Scientist: The target is the CdiI immunity protein domain-containing protein from Curtobacterium: MDFEALKARTPAISSILSGAFHQDWQDDWDSAEDVWRAAIDDAPSPQISQLDADSALLIEHLHTDADVLRFISVNASGFSPQLDAMREPRQWLRTLHARVQTRTDREGAL

The starting minibinder is: DDFEVLVQLVLAILKRLFRALRKGSKKAITLYELLQEYYPEFVEEAARRGSGSSDVKEAIAEHAKAEKRYLRFLRRVRRRRRRRR

Nobody has measured binding here; every structure and outcome is a computed prediction.

How does R19→A/K23→D in the binder affect predicted binding? R19 forms salt bridges with the target's D24 and D27, and K23 with D27.

Colleague: Predicted binding suffers badly, and no reliable pose emerges. Removing two positive charges and placing a negative one beside an acidic patch probably turns attraction into repulsion.

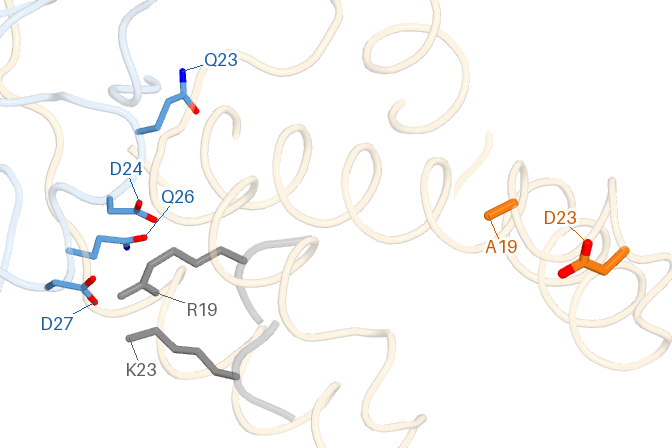
R19→A/K23→D overlaid on the earlier pose near target D24 and D27, with old side chains gray, new ones orange and target residues blue. Each close-up shows one of several predicted models, with close polar atoms joined by dashes; the text follows the consensus of the predictions, so the two can differ.

Scientist: Imagine Q8→I/R16→L instead. Q8 rests against target L69, while R16 contacts L83, hydrogen-bonds to the G78 backbone and pairs with D84. How does predicted affinity compare?

Colleague: It is far lower, with no dependable placement. Leucine cannot replace arginine's polar bonds, a plausible cost, though position 8 may contribute.

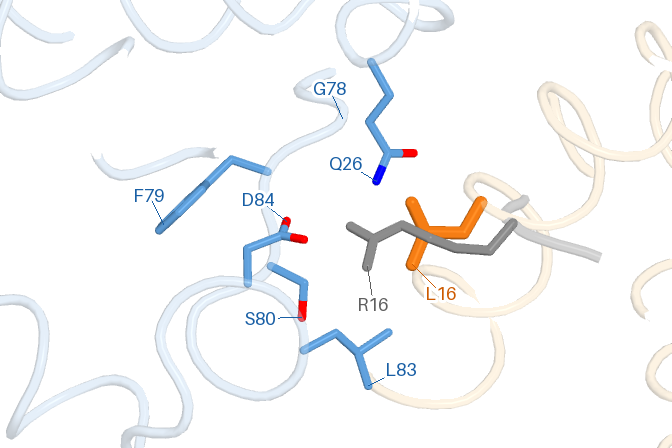
R16→L overlaid on the earlier pose near target G78, L83 and D84.

Scientist: Could L9→N/R19→Q tighten the modelled hold? L9 lies against target Q82 and L83, and R19 bridges the two aspartates.

Colleague: No, the modelled hold is much looser and the pose uncertain. Losing either the nonpolar contact or the charge could be responsible.

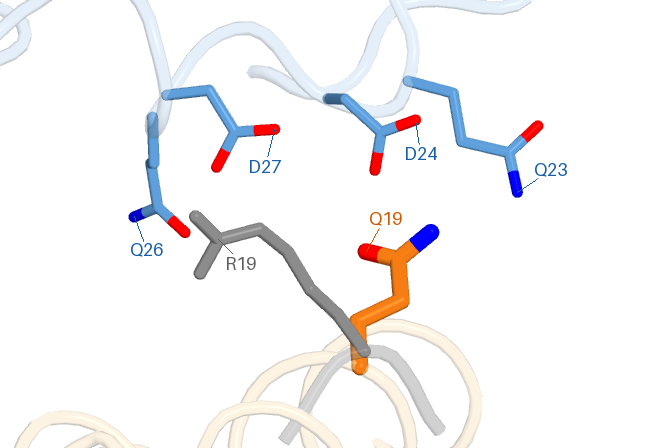
R19→Q near target D24, Q26 and D27.

Scientist: What does D1→L/L9→T/R16→Y do? D1 touches target A66, L9 meets Q82 and L83, and R16 pairs with D84.

Colleague: Predicted binding suffers greatly, without a trustworthy pose. Threonine probably covers less of L83, and tyrosine offers D84 no positive charge.

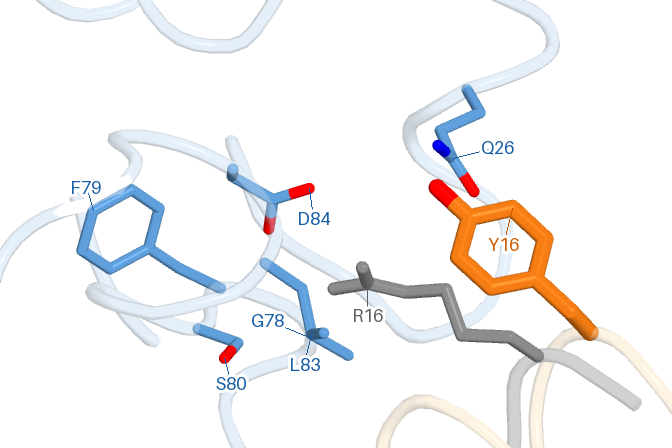
R16→Y overlaid on the earlier pose near target G78, L83 and D84.

Scientist: Suppose we make D1→S/E4→I/A12→I. D1 and E4 touch target A66, E4 also pairs with R70, and A12 grazes S80 and L83.

Colleague: Predicted affinity is lower, and the placement is unresolved. Isoleucine cannot keep E4's salt bridge and may crowd position 12. The starting design remains the incumbent.

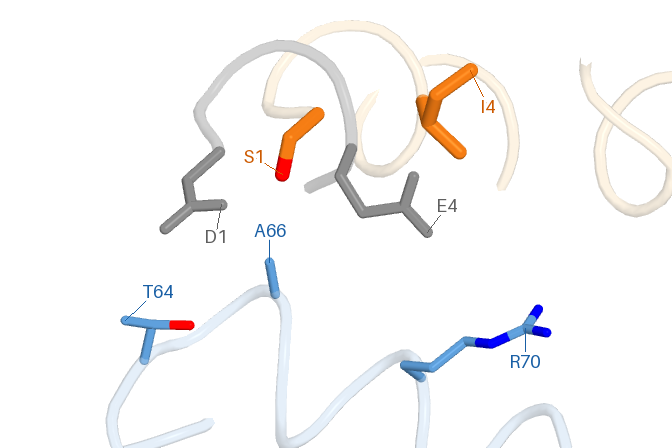
E4→I and D1→S near target A66 and R70.

Scientist: Could R16→K/R82→G strengthen the predicted hold? R16 meets target G78, L83 and D84; the binder's R82, in its third helix, has no lasting contact.

Colleague: Yes, the predicted hold is tighter, making this the incumbent. K16 keeps the L83 contact and D84 salt bridge, and hydrogen-bonds to target Q26 instead of G78. Lysine may fit better, but the glycine, though it stays off the target, could also matter.

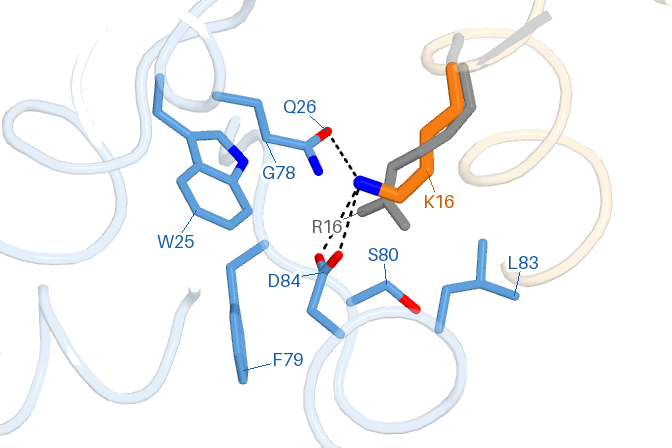
R16→K near target Q26, G78, L83 and D84.

Scientist: What is the effect of E4→M/I13→M/K15→F? E4 meets target A66 and R70, I13 touches L83, and K15 contacts Q23 and hydrogen-bonds to the S77 backbone.

Colleague: Predicted binding suffers. M13 still reaches L83, but M4 only brushes its neighbours and F15 hardly meets Q23. The lost salt bridge and hydrogen bond are the likely costs.

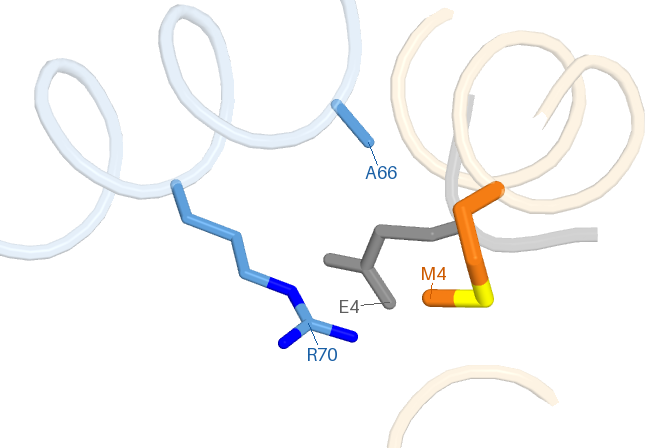
E4→M near target A66 and R70.

Scientist: Imagine the incumbent with A12→L/R19→L. A12 skims target S80 and L83, while R19 leans on Q26 and pairs with D27.

Colleague: Expected affinity is far lower, with no convincing pose. Leucine may be too bulky at 12, and it cannot supply the charge at 19.

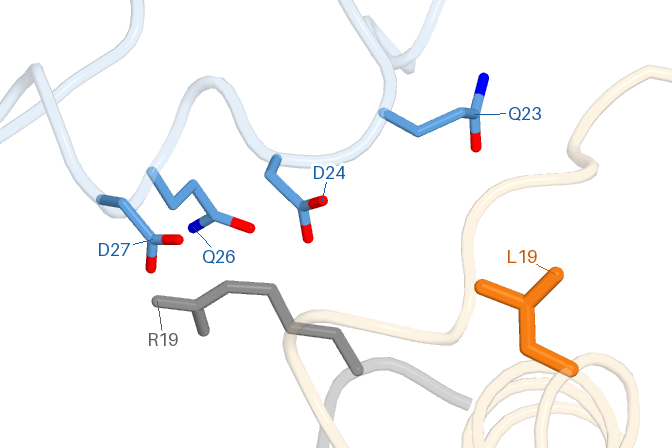
R19→L overlaid on the earlier pose near target D24, Q26 and D27.

Scientist: Could E4→R/R22→M/K23→L improve the modelled grip? The old residues form salt bridges with target R70, D24 and D27, respectively.

Colleague: No, the modelled grip is much looser, and the binder finds no clear position. All three charge pairs become impossible, and R4 may repel the target's R70.

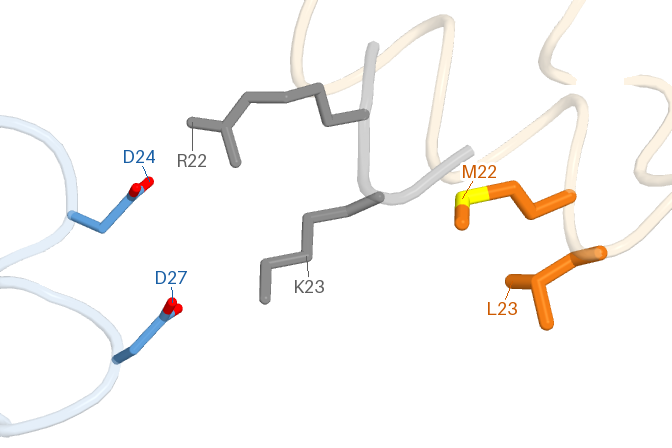
R22→M/K23→L overlaid on the earlier pose near target D24 and D27.

Scientist: How does Q8→Y/K23→R/E58→R affect things? Q8 touches target L69, K23 pairs with D27, and E58 in the third helix makes no steady contact.

Colleague: Predicted binding improves, and all three substitutions carry forward. Y8 spreads across target L69, R70 and S73, R23 keeps the salt bridge, and R58 stays clear. The ring's broader coverage is a likely reason, though this variant doesn't isolate it.

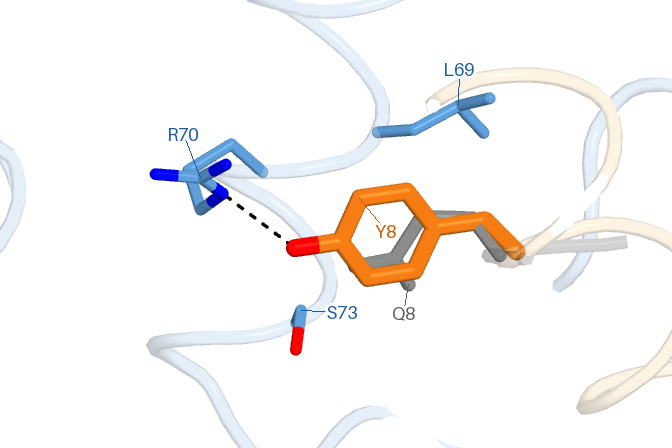
Q8→Y near target L69, R70 and S73.

Scientist: Picture that incumbent with A12→Q/K15→Y. A12 lightly touches target S80 and L83, and K15 hydrogen-bonds to the S77 backbone.

Colleague: Predicted affinity is lower. Q12 rests against and hydrogen-bonds to S80, and R19 gains a salt bridge with target D24. However, Y15 has no stable contact and K16 loses its bond to target Q26, losses that apparently outweigh the gains.

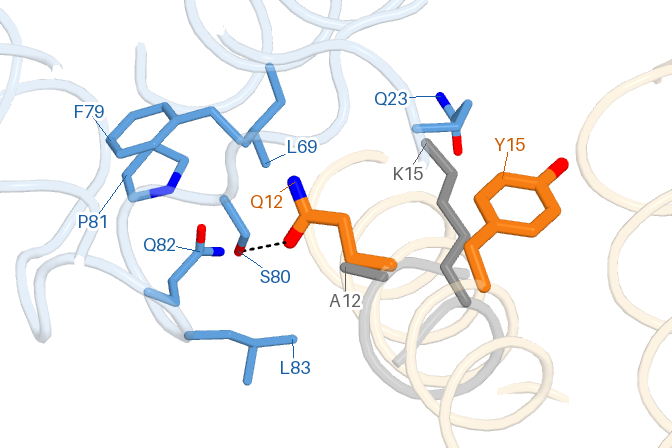
A12→Q/K15→Y near target Q23, S80 and L83.

Scientist: Could V5→I/L9→Y give a tighter predicted hold? V5 sits against target D65, A66 and L69, and L9 against Q82 and L83.

Colleague: No, the predicted hold is looser. Both larger residues keep the same partners, so the contacts don't explain it.

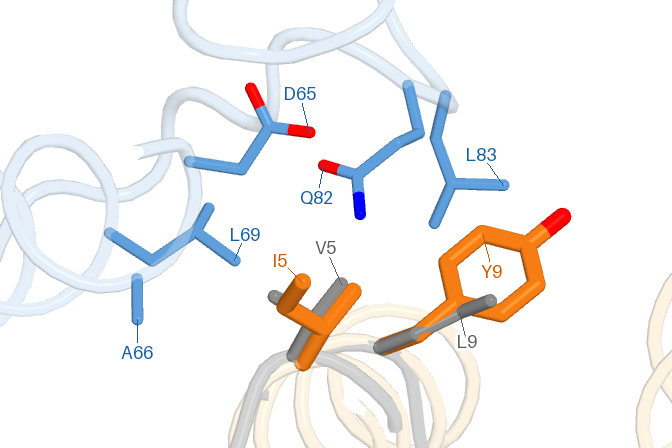
V5→I/L9→Y near target D65, A66, L69, Q82 and L83.

Scientist: What about R23→K/L34→I? R23 pairs with target D27, and L34 in the second helix just brushes L83.

Colleague: Predicted binding improves, so this becomes the incumbent. The restored K23 keeps its salt bridge, I34 has no persistent contact, and R19 adds a bridge to target D24. That extra pairing may help, but neither substitution can be credited alone.

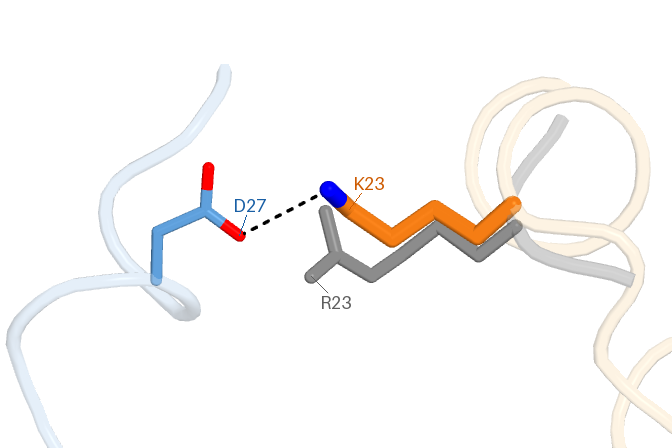
R23→K near target D27.

Scientist: Imagine adding Y8→L/L21→I/L71→E. Y8 covers target L69, R70 and S73; the binder's L21 and L71 have no regular contact.

Colleague: Predicted affinity is far lower. L8 keeps L69 and R70 but misses S73, and the other two stay off the target. Besides that smaller footprint, a charge at 71 might disturb the binder's own packing.

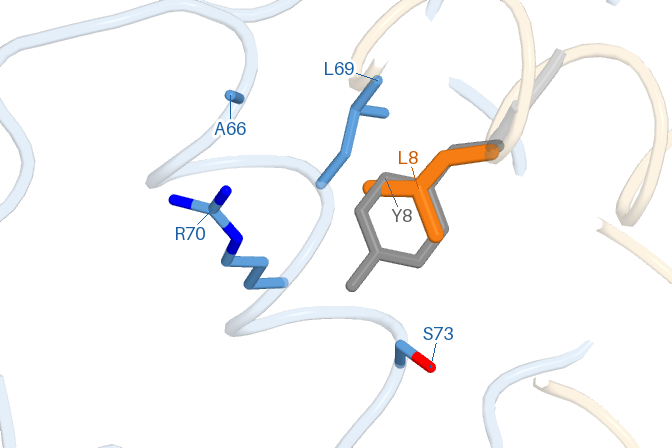
Y8→L near target L69, R70 and S73.

Scientist: Could Y8→L/K27→R tighten the modelled hold? Y8 has those same partners, and the binder's K27, in its second helix, has no steady one.

Colleague: No, the modelled hold loosens. L8 again misses target S73, V5 loses L69, and R27 stays clear. The binder's D55 gains a salt bridge with target R70, but that seemingly cannot offset the thinner packing.

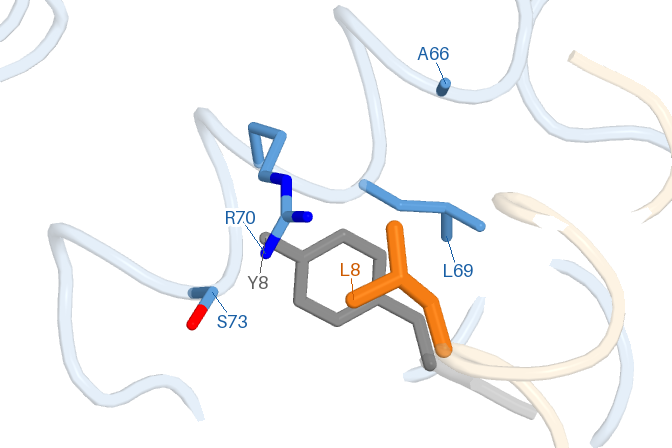
Y8→L near target A66, L69, R70 and S73.

Scientist: What does A12→Q/K27→R/R85→Q do? A12 grazes target S80 and L83, while K27 and the terminal R85 make no sustained contact.

Colleague: Predicted binding suffers severely. Q12 merely grazes the same residues, R27 brushes target Q26, and Q85 stays away. Such small contact changes leave the drop unexplained.

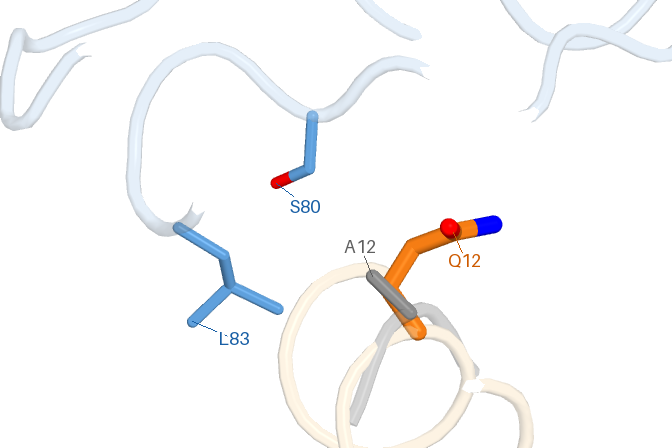
A12→Q near target S80 and L83.

Scientist: Suppose it is A12→Q/K27→R/A47→I instead. A47, in the second helix, likewise has no lasting target contact.

Colleague: Expected affinity is far lower, and no pose is reliable. Every variant enlarging A12 so far has fared worse, hinting at limited room, though each carries other substitutions.

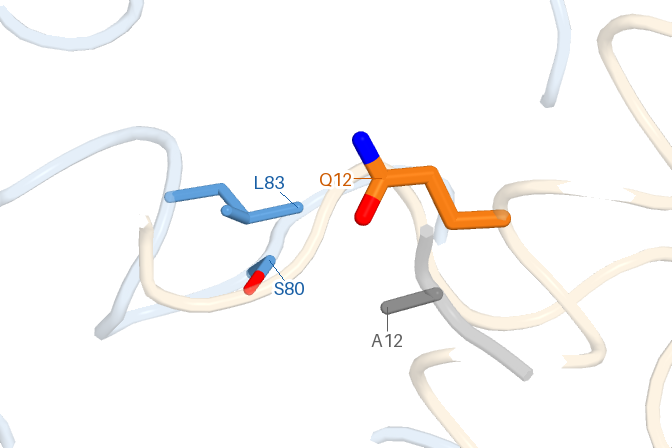
A12→Q beside target S80 and L83.

Scientist: Could D1→S/Y8→L firm up the predicted hold? D1 now only skims target A66, and Y8 spans L69, R70 and S73.

Colleague: No, the predicted hold is much looser, with an uncertain placement. Leucine at 8 has now lost with three different sets of companions, which suggests the ring matters.

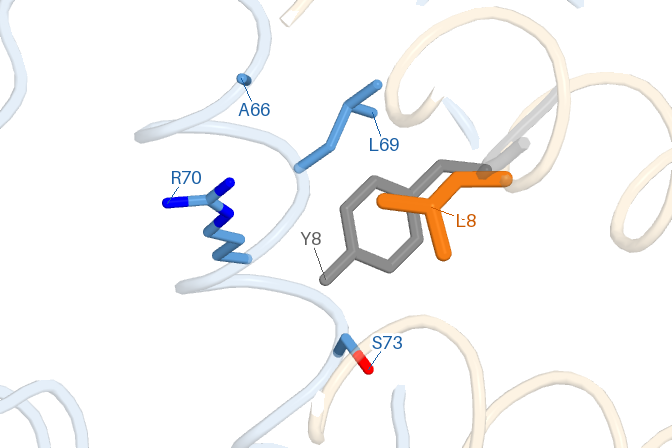
Y8→L beside target L69, R70 and S73.

Scientist: What is the effect of V5→I/A12→I/K16→R? V5 meets target D65, A66 and L69, A12 brushes S80 and L83, and K16 contacts L83 and pairs with D84.

Colleague: Predicted binding suffers greatly. R16 keeps those partners and regains the G78 backbone bond, and I12 presses on S80. But I5 loses A66, Y8 loses S73, and K15 trades its S77 bond for one to target Q23. The added bulk may shift the helix.

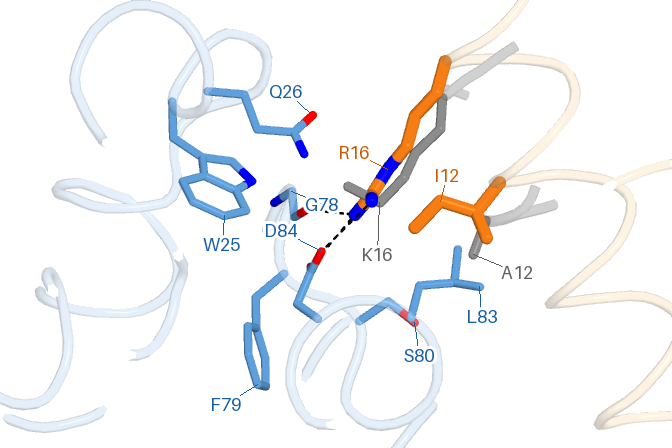
K16→R/A12→I near target G78, S80, L83 and D84.

Scientist: Which design is best overall?

Colleague: The incumbent, carrying Q8→Y/R16→K/L34→I/E58→R/R82→G. It is predicted to bind far better than the start, with a confidently modelled interface. Its sequence is: DDFEVLVYLVLAILKKLFRALRKGSKKAITLYEILQEYYPEFVEEAARRGSGSSDVKRAIAEHAKAEKRYLRFLRRVRRRRGRRR

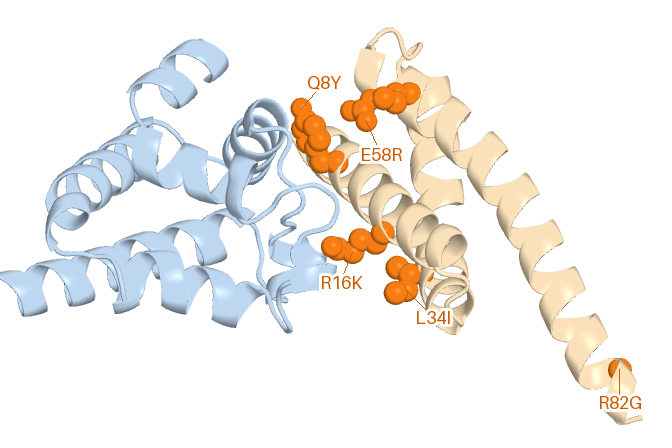
The whole final complex, with the target pale blue, the binder pale orange and side chains that differ from the start as orange spheres.

Scientist: So what does this target want from a binder?

Colleague: The predictions favor an interface carried by the binder's first helix, combining nonpolar packing with matched charges. For packing, they favor valine at 5 against target D65, A66 and L69, tyrosine at 8 across L69, R70 and S73, and leucine at 9 and isoleucine at 13 against L83, with alanine left at 12.

For polar contacts, they favor glutamate at 4 for target R70, lysine at 15 for the S77 backbone, and lysine at 16 for D84. Positive side chains at 19, 22 and 23 suit the target's D24 and D27.

They argue against neutralizing or reversing those charges, enlarging 5 or 12, putting small polar residues or tyrosine at 9, and replacing Y8 with leucine. Because the substitutions always come in groups, each single-position preference remains an inference.